# Shaping a minibinder against a serine/threonine phosphatase

The target is a protein-serine/threonine phosphatase, or one domain of it, an enzyme that removes phosphate groups from proteins.

Target sequence: QHLLPPRTEQHIDKKCAVIDLDETLVHSSFKPIHNADFIVPVEIDGTVHQVYVLKRPHVDEYLKRMGEMYECILFTASLAKYADPVSDLLDKSGVFTTRLFRESCVFHRGNYVKDLSLIGRELNKVIIIDNSPASYIFHPDNAVPVISWFDDPTDTELLDLLPFLEAIAESDDVYSVLRTHGFTS

Starting binder, 67 residues: MILALRKENPEKFLEELMKLAKERGIGEISPEEAYEYIEDIYLYFKIFGKEGNEDEVIEIIEEVMKR

The predicted pose of the binder on its target:
Amino acid sequence: QHLLPPRTEQHIDKKCAVIDLDETLVHSSFKPIHNADFIVPVEIDGTVHQVYVLKRPHVDEYLKRMGEMYECILFTASLAKYADPVSDLLDKSGVFTTRLFRESCVFHRGNYVKDLSLIGRELNKVIIIDNSPASYIFHPDNAVPVISWFDDPTDTELLDLLPFLEAIAESDDVYSVLRTHGFTS
Amino acid sequence: MILALRKENPEKFLEELMKLAKERGIGEISPEEAYEYIEDIYLYFKIFGKEGNEDEVIEIIEEVMKR
Repeated sequence: QHLLPPRTEQHIDKKCAVIDLDETLVHSSFKPIHNADFIVPVEIDGTVHQVYVLKRPHVDEYLKRMGEMYECILFTASLAKYADPVSDLLDKSGVFTTRLFRESCVFHRGNYVKDLSLIGRELNKVIIIDNSPASYIFHPDNAVPVISWFDDPTDTELLDLLPFLEAIAESDDVYSVLRTHGFTS
Repeated sequence: MILALRKENPEKFLEELMKLAKERGIGEISPEEAYEYIEDIYLYFKIFGKEGNEDEVIEIIEEVMKR
């Protein structure tokens, strides 16, 4: 059984983009942040904690453009009780067609690995956008590495990646672009 | 892993956190400072699941301790 349902008519001709959440699109803290974009209650060990979430600059435009180019999948190593409410607030337009959480990861040598062979899409048509190389150690040739984001309001990484992501979307297969671009560890 | 160590030996967890911080250039963390942040660091790893890479662990520790 694959992690993703069959593609819809809307996505039949699109490549699949597996997109990380934390330090890729948002950053979260347990300390109050002056201009938090969201505050989400998360229960851990019987105690409700307030989680303060900042949105990476340009994330709204980035998600809109990604939804136009790719079948977009949220895939995170975080707990659903945190990531699901954050995703509801972040993705009001429903760009992510499926949300995958920690239980969908493979735990391997202390890391939650996002095993792309399990998602149910042809690997030559899948990319993973993630700030953590540990997430994609089974499929390094499918990765578009992203610089970790914490709070820099001048960050333009998501926008800077869009021309490259457009080139991949238009290619015959992702490896023809990703392997020639020279991304390494 | 850090989470496993916290459950089995909280004092060892604290020692390893202070050692890692010193080794990676955050500076020496007093025990009082470490106790102030220890629960936030634990919660961060518990919720976000990014404890498996020491460089990422250090980035998270730095972020938690910025206050």

The site on the target includes a hydrophobic patch formed by F30, I44, L79 and Y82. Nearby lie the target's acidic D22, E23 and D45, basic K31 and R102, and aromatic F150. The starting binder meets this surface mainly through helix 3, helix 4 and the loop between them.

All structures and binding changes here come from computer prediction, not from laboratory measurement. Each mutant is built on and compared with the template, the best design so far.

## Helix 3 and the adjoining loop

Problem: What does Y44F do in binder helix 3?

Solution: It is predicted to be harmless, and the template stays. Both rings rest against target F30, so the tyrosine hydroxyl appears dispensable in this design.

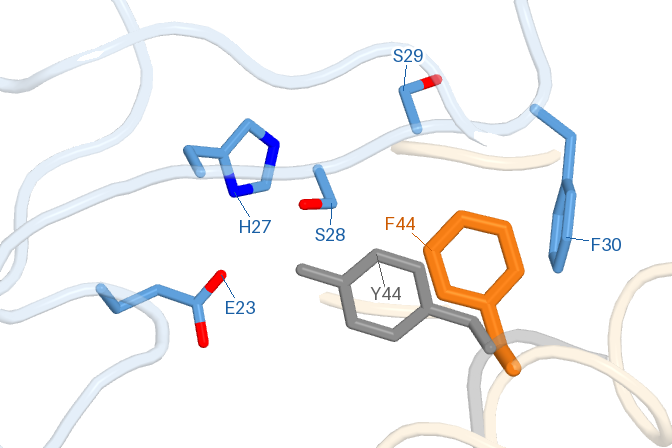
Y44F near target S29 and F30, with the old side chain in gray, the new one in orange and target residues in blue. Only one of the repeated predictions is pictured each time, with dashes for its possible hydrogen bonds; only those that persist from model to model count as bonds in the text.

Problem: How does F48K, also in helix 3, fare?

Solution: It performs about like the template in silico and is not kept. The phenylalanine lies against target D22, S28, F30 and Y82. Lysine gives up the aromatic partners but forms salt bridges with target D22 and E23 and hydrogen bonds with S28 and S78. These polar contacts plausibly offset the lost packing.

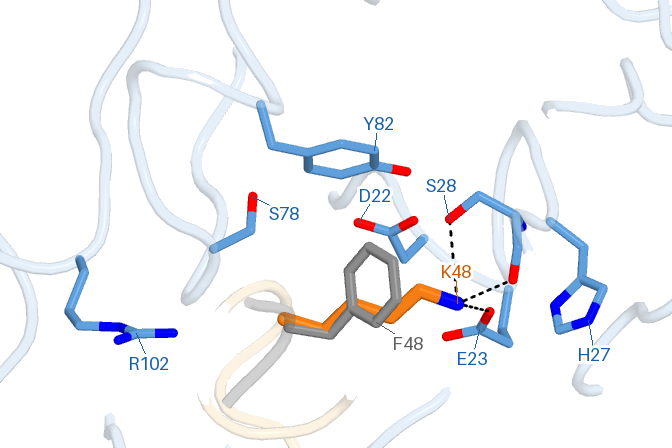
F48K among target D22, E23, S28, S78 and Y82.

Problem: What follows from Y44K/E63W, spanning helices 3 and 4?

Solution: This mutant is predicted to bind worse. In the template, binder Y44 touches target F30 and binder E63 touches target H27. The mutant cannot be placed reliably, so its contacts are unknown. Either the lost ring or the added bulk could be responsible.

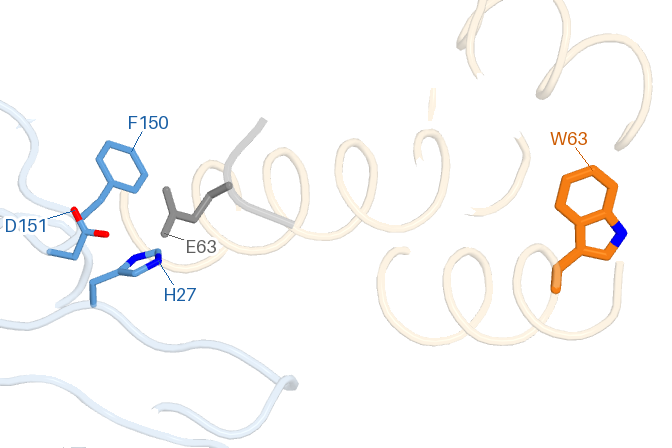
E63W laid onto the template's pose, near target H27, F150 and D151.

Problem: How does G49D affect the loop after helix 3?

Solution: It is predicted to be harmful. The glycine only grazes target A77, R102 and Y112, and the mutant has no dependable placement. Although aspartate could in principle pair with the arginine, this turn may need glycine's small size or backbone freedom.

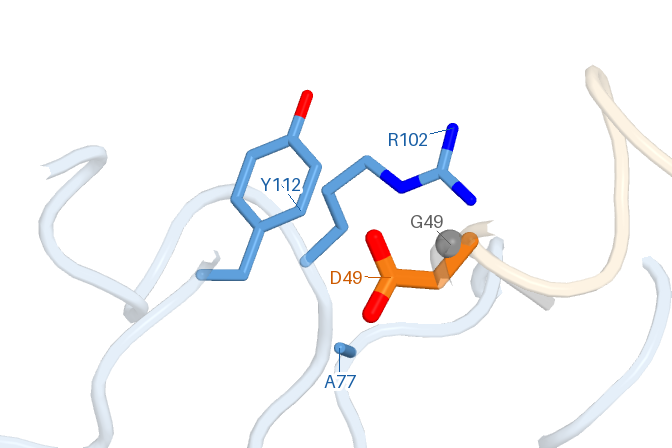
G49D beside target A77, R102 and Y112.

## The contact faces of helices 3 and 4

Problem: What happens when E59M/E63K removes two acids from helix 4?

Solution: Predicted binding is about the same, and the template stays. Binder M59 lies against target F150 as the glutamate did, while position 63 shifts from target H27 to F150. Binder R67 loses touch with target K31. Neither acid seems essential here.

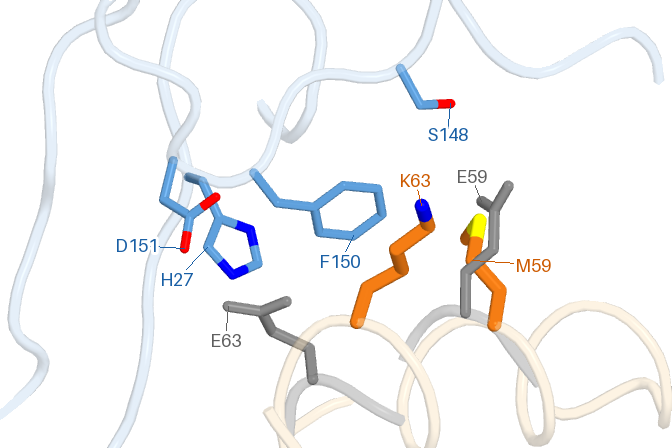
E59M/E63K near target H27, S148, F150 and D151.

Problem: How does L43W/E59I, with a mutation in each helix, compare?

Solution: It underperforms in silico, and its position on the target is uncertain. Binder L43 had nestled among target F30, I44 and H49, with binder E59 against target F150. Tryptophan may be too large for the leucine's space, though its effect cannot be separated from the isoleucine's.

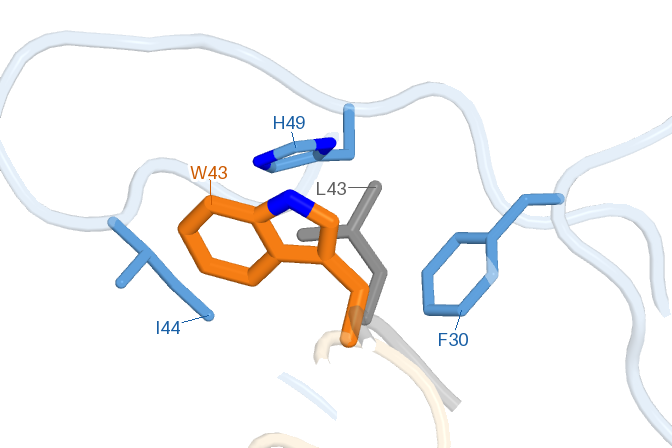
L43W beside target F30, I44 and H49.

Problem: What does L43G/I47Q do to helix 3?

Solution: The pair is predicted to bind far worse, and no trustworthy complex emerges. Binder I47 had contacted target F30, V42, I44 and Y82, with backbone hydrogen bonds to target L79 and R102. Removing the neighboring leucine side chain while making position 47 polar probably strips the hydrophobic patch of much of its cover.

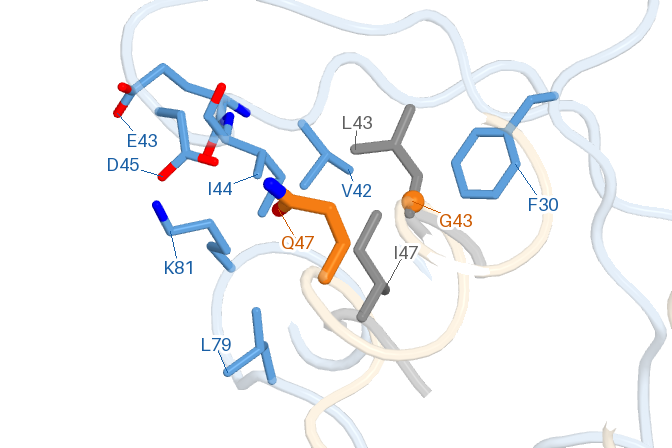
L43G/I47Q laid onto the template's pose, near target F30, V42, I44 and L79.

Problem: What comes of I47V/E59R, across the two helices?

Solution: It outperforms the template in silico and replaces it. The smaller valine lets go of target V42 but keeps F30, I44, Y82 and both backbone hydrogen bonds. Binder R59 still meets target F150, and arginine generally suits aromatic faces. Binder Y44 and E63 gain hydrogen bonds to target F30 and K31, respectively. Meanwhile binder Y42 and E56 lose theirs to target D45 and S132, and E56 approaches the like-charged target E23. Neither mutation can be credited alone.

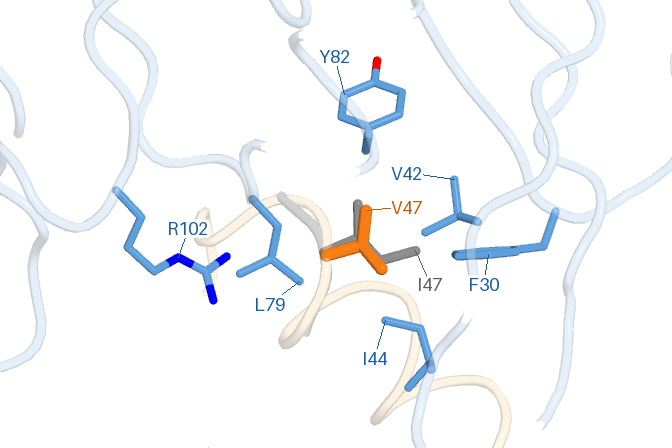
I47V among target F30, V42, I44, L79, Y82 and R102.

Problem: How does this template respond to F48D/E63N?

Solution: It underperforms by a wide margin in silico, leaving no reliable contacts to inspect. Binder F48 had touched target D22, S28, F30 and Y82, and binder E63 had hydrogen-bonded to target S29 and K31. Since lysine is tolerated at 48 in the starting design, repulsion from target D22 and E23 is a likelier cause than ring loss alone. E63N may also contribute.

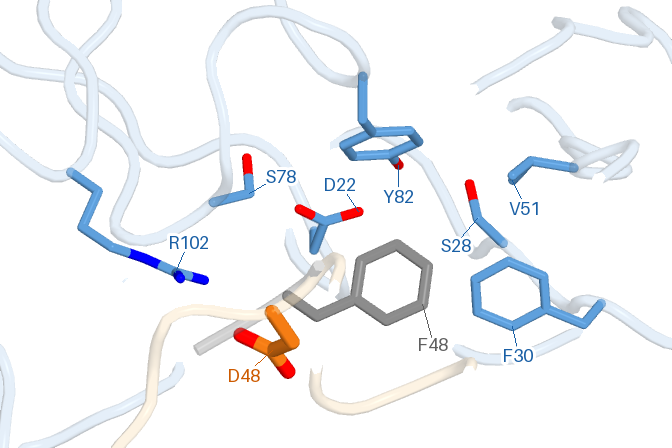
F48D laid onto the template's pose, near target D22, S28, F30 and Y82.

Problem: What about V47F/R67E, in helix 3 and at the binder's C-terminus?

Solution: Binding is predicted to be far worse, with no convincing placement. The valine fits against target F30, I44 and Y82, where isoleucine also fits but a ring may not. Binder R67 sits near the like-charged target K31, so glutamate looks reasonable there. That casts suspicion on V47F without isolating it.

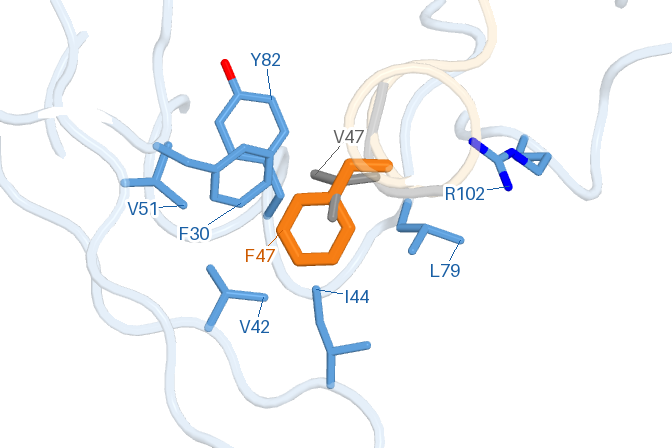
V47F among target F30, V42, I44, V51 and Y82.

## Around the helix 3–helix 4 hairpin

Problem: What is the effect of M65R in helix 4?

Solution: The mutation is predicted to be harmless but is not carried forward. Neither side chain keeps contact with the target. Elsewhere, binder D40 pairs with target K31 and binder Y42 with target D45, while binder Y44 loses target S29 and F30. These shifts may cancel.

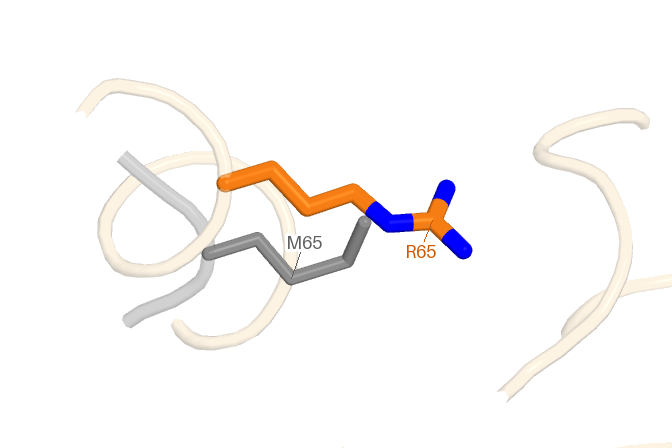
M65R with the old binder laid onto the new pose and no target residue close enough to draw.

Problem: How does F45K/E56S, in helices 3 and 4, perform?

Solution: It is predicted to bind worse. Position 45 only brushes target R102 either way. Serine at 56 ends the close approach to acidic target E23 but also leaves target F150. Binder Y44 and E63 lose hydrogen bonds, and a new salt bridge from binder D40 to target K31 apparently does not compensate.

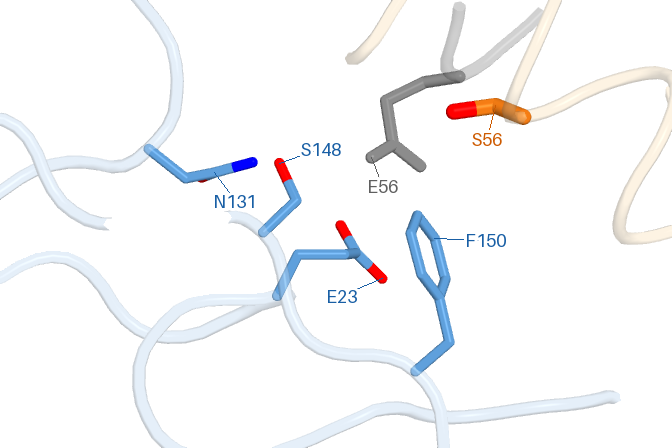
E56S near target E23, N131, S148 and F150.

Problem: What does L43Y/K50S do in helix 3 and the following loop?

Solution: The combination underperforms in silico. Tyrosine keeps the leucine's partners, target F30, I44 and H49. Serine loses the lysine's salt bridge to target E23 and its hydrogen bonds to target N131 and the D22 backbone. That loss is the likelier cause, although polar contacts also rearrange elsewhere.

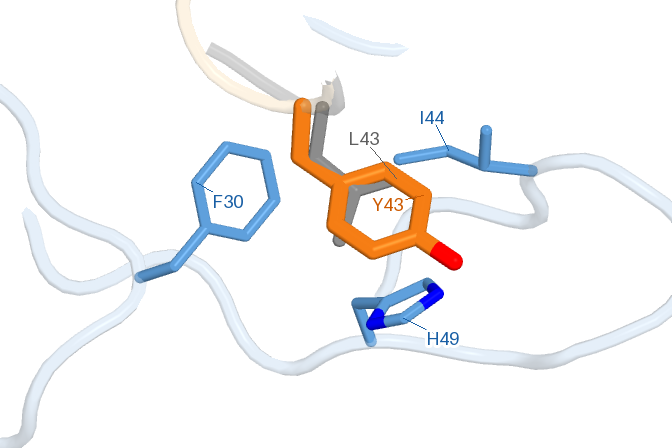
L43Y beside target F30, I44 and H49.

Problem: Where does R6Y/K46L, in helices 1 and 3, lead?

Solution: It is predicted to bind better and becomes the template. Position 6 has no lasting target contact before or after. Leucine at 46 gives up a salt bridge to target D45, keeps the contact with target I44 and the backbone hydrogen bond to R102, and adds packing against target L79. Fuller cover of the hydrophobic patch may explain the gain, though R6Y is not tested separately.

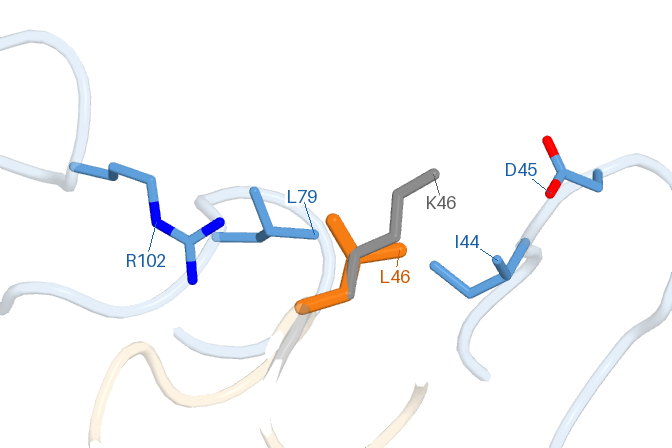
K46L among target I44, D45, L79 and R102.

## Helix 4 and the chain ends

Problem: How does R59F/K66I, in helix 4 and the tail, compare?

Solution: It is predicted to be harmful. Binder F59 touches target H27 as well as F150, while position 66 loses its faint contact with target K31. Binder N53 and E56 gain hydrogen bonds, but binder L46 leaves target L79. These mixed changes do not clearly explain the result.

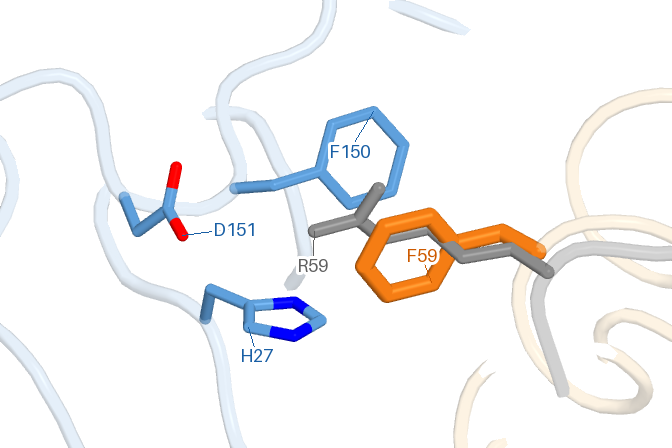
R59F near target H27, F150 and D151.

Problem: What happens with V64L/K66G, where helix 4 meets the tail?

Solution: This mutant underperforms in silico. Position 64 skims target K31 with either side chain, and glycine at 66 loses a similarly light touch. The contacts explain little, though glycine might loosen the end of the helix.

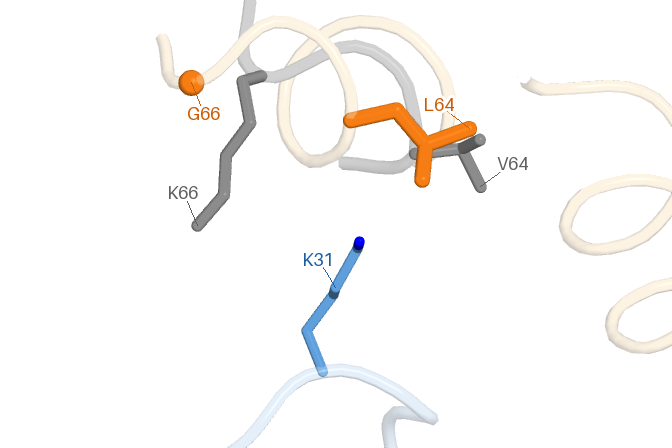
V64L/K66G beside target K31.

Problem: What does M1R do at the binder's N-terminus?

Solution: It is predicted to be helpful and is kept. Methionine rests against target F107, whereas arginine hardly reaches it. At the other end of the chain, binder K66 gains a backbone hydrogen bond to target K31. The gain belongs to this single mutation, but its local contacts do not explain it.

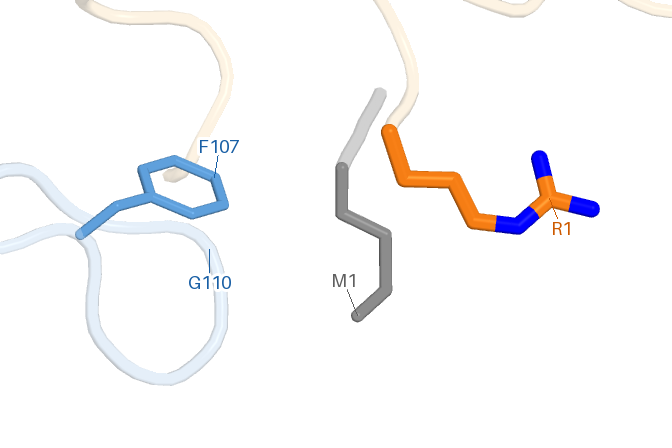
M1R near target F107 and G110.

## The whole interface

The best design carries M1R/R6Y/K46L/I47V/E59R. It is predicted to bind far better than the starting binder, with a confidently modelled interface.

Final sequence: RILALYKENPEKFLEELMKLAKERGIGEISPEEAYEYIEDIYLYFLVFGKEGNEDEVIRIIEEVMKR

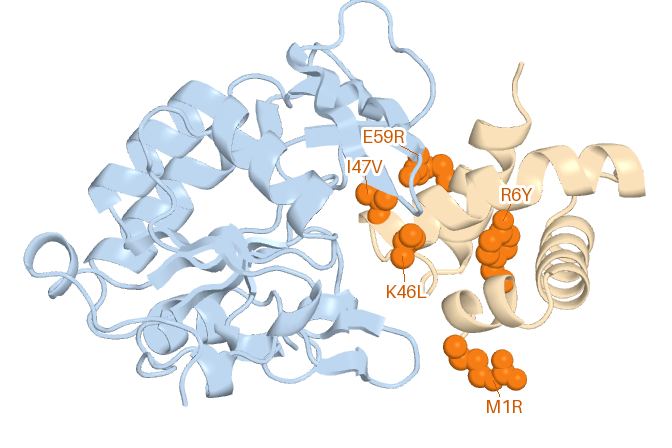
The final complex, with the target in pale blue, the binder in pale orange and side chains that differ from the start as orange spheres.

The predictions favor a binder whose helix 3 covers target F30, I44, L79 and Y82 with modest aliphatic side chains: leucine at 43 and 46, and valine at 47. The backbone here also hydrogen-bonds to target L79 and R102. An aromatic ring suits binder position 44, while position 48, between aromatic and acidic target residues, accepts phenylalanine or lysine.

In the binder's loop, the predictions favor glycine at 49 and lysine at 50, which pairs with target E23. Further along, binder R59 lies against target F150, and binder E63, V64 and K66 hold target K31 through backbone hydrogen bonds. Arginine is favored at position 1 for unclear reasons.

The predictions argue against aspartate at binder positions 48 or 49, glycine or large rings at 43, a polar or aromatic residue at 47, and replacing K50 or K66. Apart from G49D, these warnings come from paired mutations, so the blame at any one position remains an inference.